The target is an ArsR family transcriptional regulator from Thermoprotei, or possibly one domain of it, and the binder is a nanobody of 118 residues.

Target sequence: MRATWRSLPLHVVILELVEMKGGSLTDRELYESVRAVYDISYTEMLKALMKLELQGKLKVSTAKEGTLIVELLQNK

Starting nanobody: EVQLVESGGGLVQPGGSLRLSCAASGYTLSTSNTGWYRQAPGKGREFVAAIDDDGGTYYADSVKGRFTISRDNSKNTVYLQMNSLRAEDTAVYYCAAISVSYGYKKYWGQGTQVTVSS

A model of the two together, with the target as the first chain:
């Protein structure tokens, strides 16, 4: 991904990545993009998603076969 | 297994106060990620407030300054203190907890009704 994104907090980059994908993507797609910027585990990404959902920034839903759908929330 | 039980809802006049409780069993709230959501008739479920495992608190703009989330570790319970209630706060309030220990899991309570009406 972009080299300058390494200096940004993970939660900021996650929100930008989801926005760049039209406001929604799968956990697999998100993780592939996050791994291009950060050396983190899938579980570390899930912890970041959990905090963003708790903050009302994202919605995380479970689709079939355990796939997660990550969606931006526009509610403030 | 994991159970979340909400209580403290009721009928209250505008400007009044209520305190909601979310008691957990099978899940430790003291180091947990817990939030309150609400759903008004004919509307989608909306974020209200959350407290994370580090003790950080987060609020929807519509409730900032009026609602306070807190946690009592000795009772394994999360609270939502609601002050200066308005008619638009009328909804079913749900407690939710999020776990990432073995995937991404959300647990929901059954909800407690809050009605703000003169």
């Amino acid at each position: 991904m972009r080299a300058t994104w390494r200096s940004l907090p993970l939660h900021v980059v996650i929100l930008e990545l989801v926005e760049m994908k039209g406001g929604s993507l799968t956990d697999r797609e998100l993780y592939e993009s996050v791994r291009a910027v950060y050396d983190i585990s899938y579980t570390e990404m899930l912890k970041a998603l959990m905090k963003l959902e708790l903050q009302g920034k994202l919605k995380v839903s479970t689709a079939k076969e355990g796939t997660l759908i990550v969606e931006l929330l526009q509610n403030k | 297994e994991v159970q979340l039980v909400e209580s403290g809802g009721g009928l209250v006049q505008p400007g009044g106060s209520l305190r909601l409780s979310c008691a957990a069993s099978g899940y430790t709230l003291s180091t947990s990620n817990t939030g309150w959501y609400r759903q008004a008739p004919g509307k989608g479920r909306e974020f209200v407030a959350a407290i994370d495992d580090d003790g950080g608190t987060y609020y929807a703009d519509s409730v900032k300054g009026r609602f306070t989330i807190s946690r009592d570790n000795s009772k394994n319970t999360v609270y939502l203190q609601m002050n200066s209630l308005r008619a638009e706060d009328t909804a079913v309030y749900y407690c939710a907890a999020i776990s990432v220990s073995y995937g991404y899991k959300k647990y929901w309570g059954q909800g407690t009704q809050v009605t703000v009406s003169s």

The site is mostly helical, running from target Thr43 to Gln55, with Gly56 in a loop and Val60, Thr62 and Leu68 on strands. Numbering is sequential along each chain and follows no antibody scheme. All structures and outcomes here are computed predictions, untested by experiment. Each mutant is made from the best design so far, the incumbent, and compared with it.

We begin with serine in place of Tyr58, which rests on target Gln55, and arginine in place of Lys106, which forms a salt bridge with target Glu53 and hydrogen-bonds to the target's Val60 backbone. Is predicted binding diminished in this mutant?

Result: Yes, diminished. No reliable pose emerges. Losing the ring or altering the lysine's fit could each be responsible.

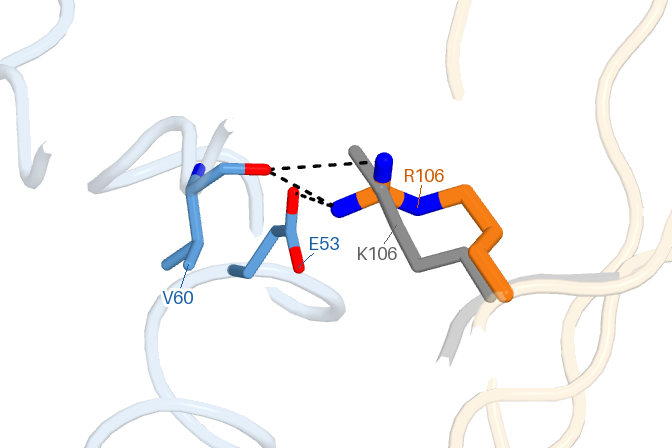
Arginine in place of Lys106 beside target Glu53 and Val60, with the old side chain gray, the new one orange and target residues blue. Here and below, any dashes link polar atoms that lie close in one sampled model; the text counts only contacts that most of the models share.

Asn33 lies against target Met50 and Leu54, and Ala50 against that same leucine. Are aspartate in place of Asn33 and leucine in place of Ala50 expected to increase affinity?

Result: No; a decrease is expected, and the placement becomes uncertain. A charge beside hydrophobic residues may be costly, and the leucine may not fit.

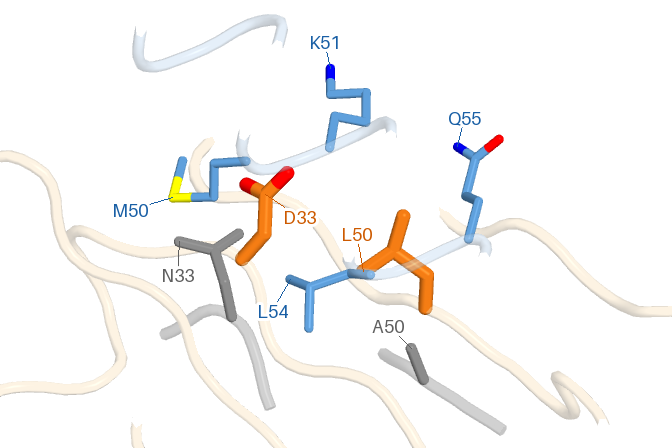
Aspartate in place of Asn33 and leucine in place of Ala50, with target Met50, Lys51, Leu54 and Gln55.

Now put only valine in place of Ala50, against target Leu54. Is this mutant predicted to bind less or more avidly than the incumbent?

Result: Less avidly, without a dependable pose. Valine is hydrophobic like its target neighbor, so the likely trouble is lack of room for a branched side chain.

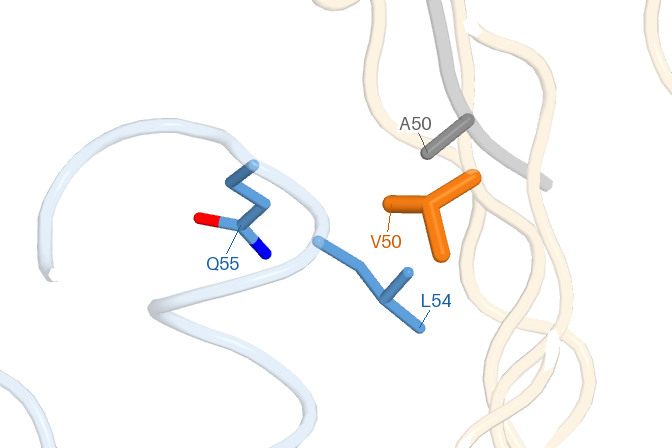
Valine in place of Ala50, near target Leu54 and Gln55.

Thr34 grazes target Leu54, and Asp53 forms a salt bridge with target Lys51. Would valine in place of Thr34, with glutamate in place of Asp53, be a gain or a loss for predicted binding?

Result: A gain, and this mutant becomes the incumbent. Val34 still only grazes the leucine and the new glutamate finds no steady partner, while binder Tyr58 now also packs against target Leu54. The binder may sit a little differently, but the contacts do not tell us which change helps.

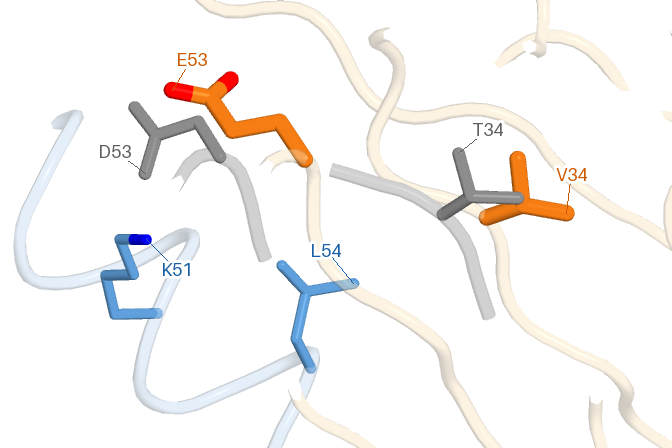
Glutamate in place of Asp53 and valine in place of Thr34, with target Lys51 and Leu54.

Tyr104 in CDR3 lies among target Leu46, Leu49, Met50, Val60 and Leu68, and hydrogen-bonds to target Glu53. Is modelled binding diminished with aspartate in place of Tyr104?

Result: Yes, greatly, and no convincing pose remains. Aspartate probably fails twice over: it cannot cover the hydrophobic patch, and it brings negative charge toward a glutamate.

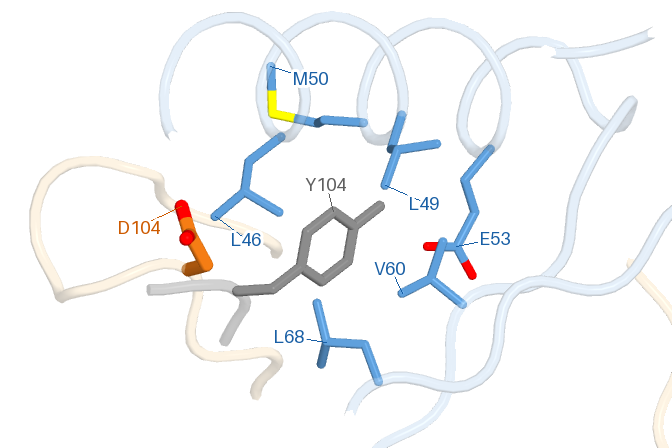
Aspartate in place of Tyr104, overlaid on the earlier pose, with target Leu46, Leu49, Met50, Glu53, Val60 and Leu68.

Consider arginine in place of Asn33, tyrosine in place of Val34, and serine in place of both Asp54 and Gly103. Asn33 packs against target Met50 and Leu54; the others brush target Leu54, Lys51 and Leu46, respectively. Is this set expected to increase affinity?

Result: No; a large decrease is expected, with the pose unresolved. The bulkier CDR1 residues may crowd the helix, though no single change can be blamed.

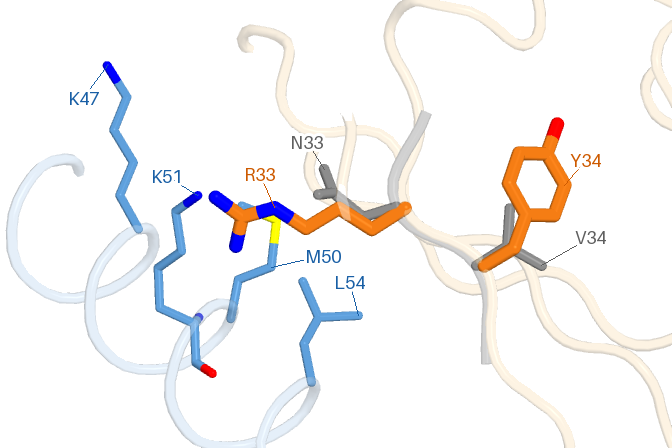
Arginine in place of Asn33 and tyrosine in place of Val34, overlaid on the earlier pose, with target Lys47, Met50, Lys51 and Leu54.

Take alanine in place of Asp52, aspartate in place of Tyr58, valine in place of Tyr104 and serine in place of Lys106. Asp52 skims target Leu54, Tyr58 covers target Leu54 and Gln55, Tyr104 fills the hydrophobic patch, and Lys106 holds target Glu53 and the Val60 backbone. Is the mutant predicted to bind less or more avidly?

Result: Far less avidly, and it cannot be placed with confidence. Removing both rings and the lysine's charge plausibly strips away too much of the interface.

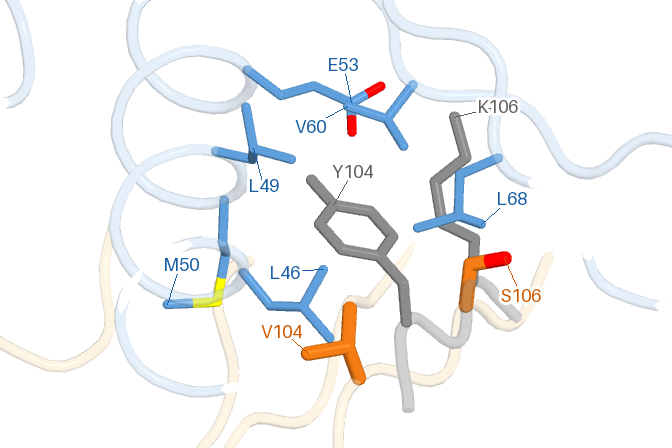
Valine in place of Tyr104 and serine in place of Lys106, overlaid on the earlier pose, with target Leu46, Leu49, Met50, Glu53, Val60 and Leu68.

Next come alanine in place of Ser32, phenylalanine in place of Tyr58, tyrosine in place of Val100 and arginine in place of Ser101. Neither serine touches the target steadily; Tyr58 meets target Leu54 and Gln55, and Val100 meets target Leu46, Lys47 and Met50. Would these be a gain or a loss for computed binding?

Result: A gain, and all four are carried forward. Tyr100 keeps the valine's partners and reaches target Thr43 as well. Phe58 retains only target Gln55, while Ala32 and Arg101 make no steady contact. Wider coverage of the helix is a plausible reason, although this mutant does not isolate it.

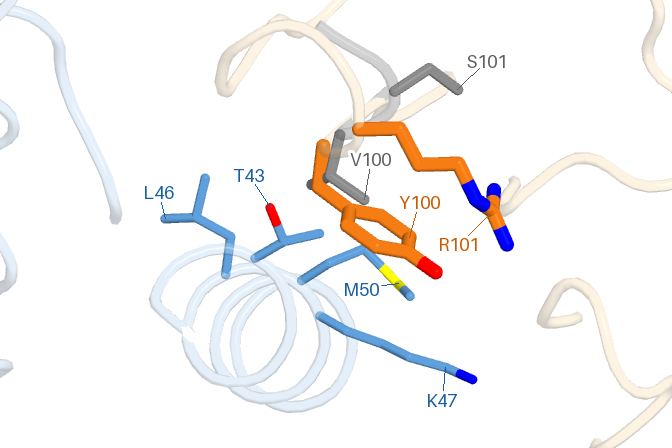
Tyrosine in place of Val100 and arginine in place of Ser101, with target Thr43, Leu46, Lys47 and Met50.

Try leucine in place of Gly35, valine in place of Ile51, threonine in place of Asp52 and lysine in place of Tyr100. The first three lightly touch target Leu54, Asp52 also brushes target Lys51, and Tyr100 spans target Thr43 to Met50. Is predicted binding diminished?

Result: Yes, severely, with no trustworthy pose. Lysine near target Lys47 may be repelled, and leucine may overfill the glycine's space; we cannot separate these effects.

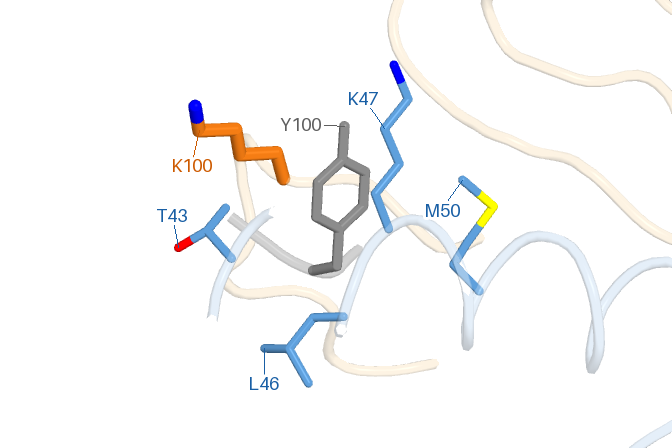
Lysine in place of Tyr100, overlaid on the earlier pose, with target Thr43, Leu46, Lys47 and Met50.

The binder's Gly56, in CDR2, has no steady contact with the target. Is aspartate in place of Gly56 expected to increase affinity?

Result: Yes, an increase is expected, and we have a new incumbent. The aspartate makes no steady contact either, so contacts do not explain this. An effect on loop shape or overall charge is conceivable.

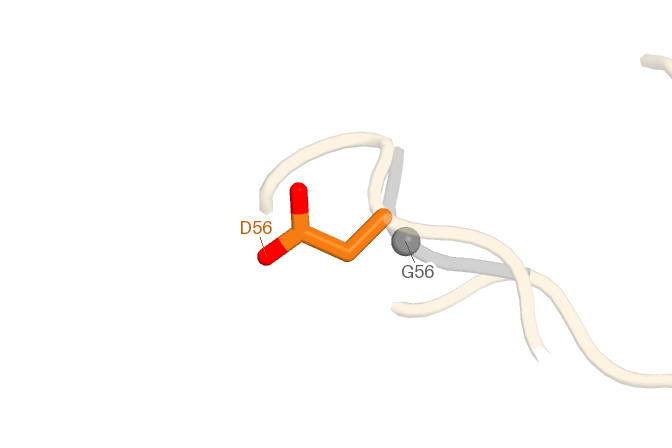
Aspartate in place of Gly56, with no target residue close enough to be drawn.

Suppose we put only arginine in place of Tyr100, whose ring lies along target Thr43, Leu46, Lys47 and Met50. Is this mutant predicted to bind less or more avidly?

Result: Much less avidly, and its position is uncertain. Arginine is long, but it probably packs less well than the ring, and it brings positive charge toward target Lys47.

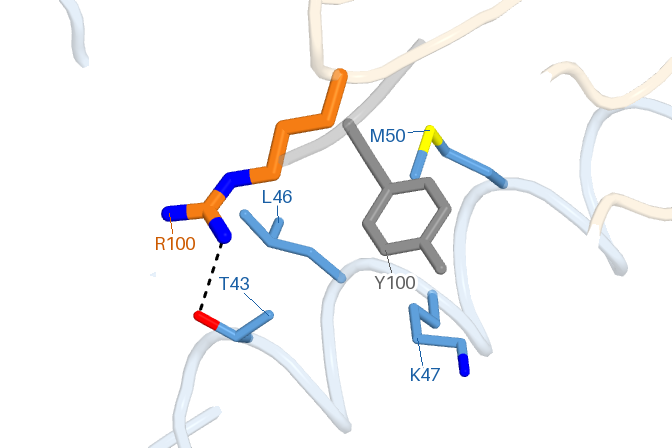
Arginine in place of Tyr100, with target Thr43, Leu46, Lys47 and Met50.

Phe58 leans on target Gln55. Would threonine in place of Phe58 be a gain or a loss for modelled binding?

Result: A loss. Threonine still meets the glutamine, but binder Tyr37 loses its hydrogen bond to the target's Leu54 backbone. New contacts, from binder Phe47 to target Gly56 and binder Tyr104 to target Leu46, do not make up for the change. The ring may help set how the binder sits.

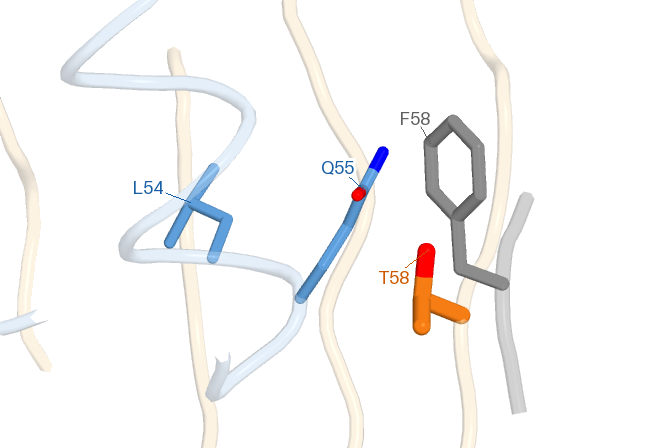
Threonine in place of Phe58, with target Leu54 and Gln55.

Return to Tyr100 and its partners, target Thr43, Leu46, Lys47 and Met50. Is computed binding diminished with asparagine in place of Tyr100?

Result: Yes, sharply. Asparagine reaches only target Met50, and binder Asn33 loses its packing on that methionine. Since asparagine is neutral, charge cannot be the whole story here; broad coverage of the helix seems to matter.

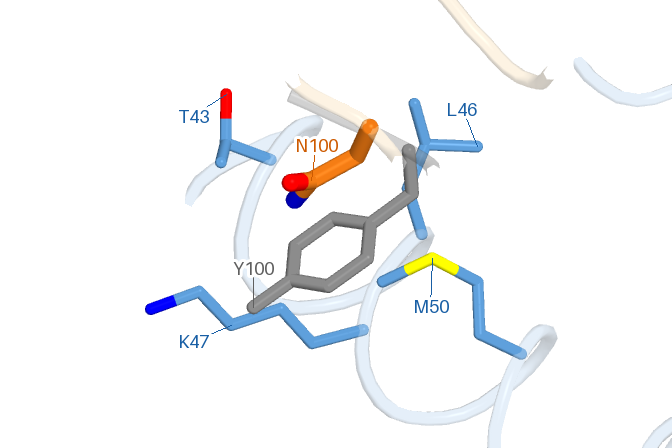
Asparagine in place of Tyr100, with target Thr43, Leu46, Lys47 and Met50.

Ala50 sits against target Leu54, and in this incumbent the binder's Glu53 forms a salt bridge with target Lys47. Are glycine in place of Ala50 and aspartate in place of Glu53 expected to increase affinity?

Result: No; a decrease is expected. Glycine hardly reaches the leucine, and the shorter acid has no steady partner. Binder Asp54 also loses its bridge to target Lys47, and binder Tyr37 its backbone hydrogen bond, although Phe47 and Tyr104 add some packing. Either shortened side chain could be the cause.

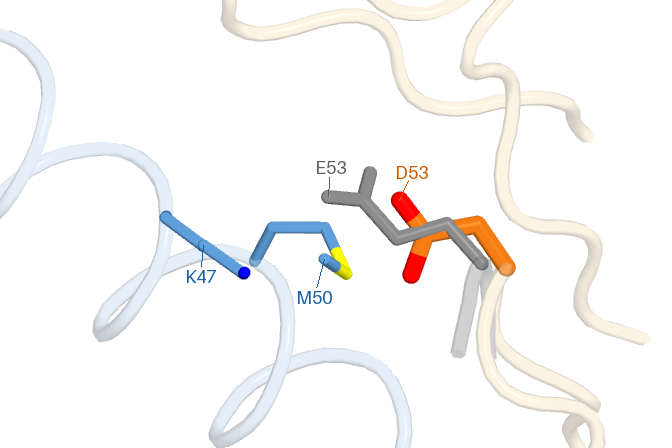
Aspartate in place of the binder's Glu53, with target Lys47 and Met50.

Gly35 makes only glancing contact with target Leu54. With lysine in place of Gly35, is the mutant predicted to bind less or more avidly?

Result: Far less avidly. The lysine packs against target Leu54 and hydrogen-bonds to the target's Glu53 backbone, but binder Tyr37 loses its bond to the Leu54 backbone. New contacts need not mean improvement: a long, charged side chain is probably costly in this tight space.

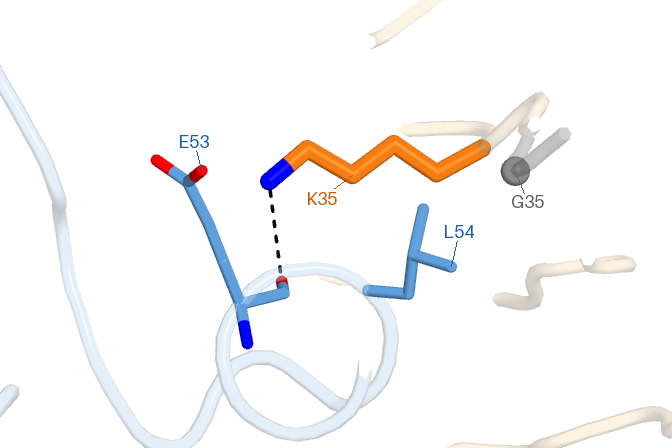
Lysine in place of Gly35, with target Glu53 and Leu54.

Tyr100 covers the helix from target Thr43 to Met50, while Lys106 packs and pairs with target Glu53 and bonds to the Val60 backbone. Would valine in place of Tyr100, with arginine in place of Lys106, be a gain or a loss for predicted binding?

Result: A large loss. Valine gives up target Thr43, and arginine keeps both polar links but no longer packs against the glutamate. Binder Asp54 also loses its bridge to target Lys47. Reduced packing at either position may contribute.

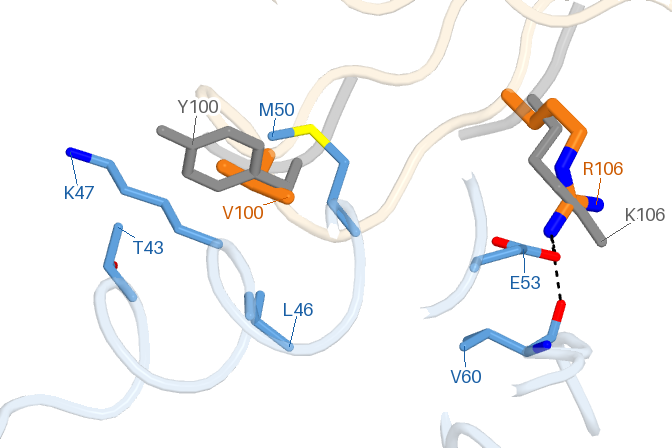
Valine in place of Tyr100 and arginine in place of Lys106, with target Thr43, Leu46, Lys47, Met50, Glu53 and Val60.

Now take tryptophan in place of Phe58, against target Gln55, and arginine in place of Lys106, beside target Glu53 and Val60. Is modelled binding diminished?

Result: Yes, greatly. Tryptophan still meets the glutamine, but arginine keeps only the salt bridge, and binder Tyr104 loses target Leu49. Either larger side chain may disturb the fit.

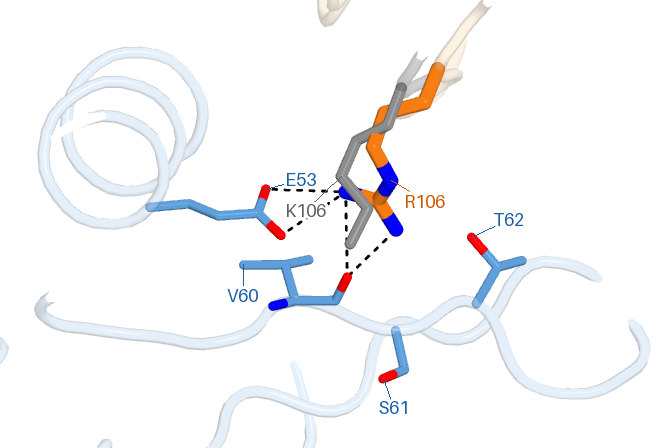
Arginine in place of Lys106, with target Glu53, Val60, Ser61 and Thr62.

The best design overall is the mutant that introduced Asp56. It also carries Ala32, Val34, Glu53, Phe58, Tyr100 and Arg101, and it is predicted to bind far better than the starting nanobody, with a confidently modelled interface.

Final nanobody: EVQLVESGGGLVQPGGSLRLSCAASGYTLSTANVGWYRQAPGKGREFVAAIDEDGDTFYADSVKGRFTISRDNSKNTVYLQMNSLRAEDTAVYYCAAISYRYGYKKYWGQGTQVTVSS

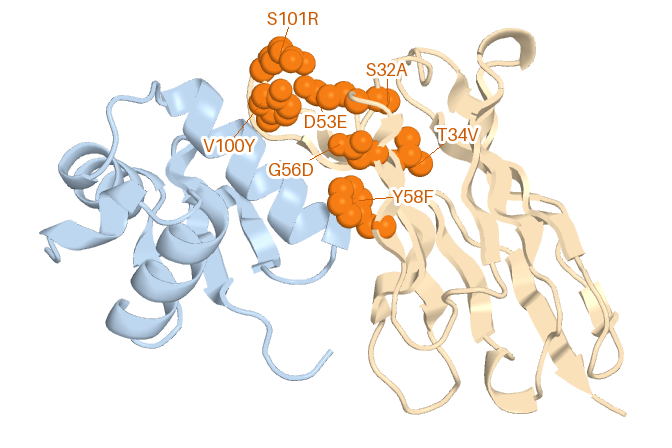
The whole final complex, with the target pale blue, the binder pale orange and side chains that differ from the start as orange spheres.

What, then, does this target want? The predictions favor aromatic coverage from CDR3: Tyr100 along target Thr43, Leu46, Lys47 and Met50, and Tyr104 against target Leu49, Met50, Val60 and Leu68, hydrogen-bonded to target Glu53. Binder Ile98 packs on target Met50, Glu53 and Leu54, and Lys106 links target Glu53 and the Val60 backbone. Every mutant with arginine at 106 fares worse, though always alongside another change.

Around target Leu54, they favor compact binder residues, namely Asn33, Gly35 and Ala50, with Tyr37 bonding to the target backbone and the rings of Phe47 and Phe58 against target Gln55. Acidic CDR2 residues suit the target's lysines, binder Asp52 pairing with Lys51 and binder Glu53 and Asp54 with Lys47. Asp56 helps without steady contact, whereas Arg101, close to the like charge of target Lys47, has no demonstrated benefit of its own.

The predictions argue against bulk at binder positions 35 and 50, charge at 33, small or positively charged side chains at 100, and giving up the ring at 58 or 104.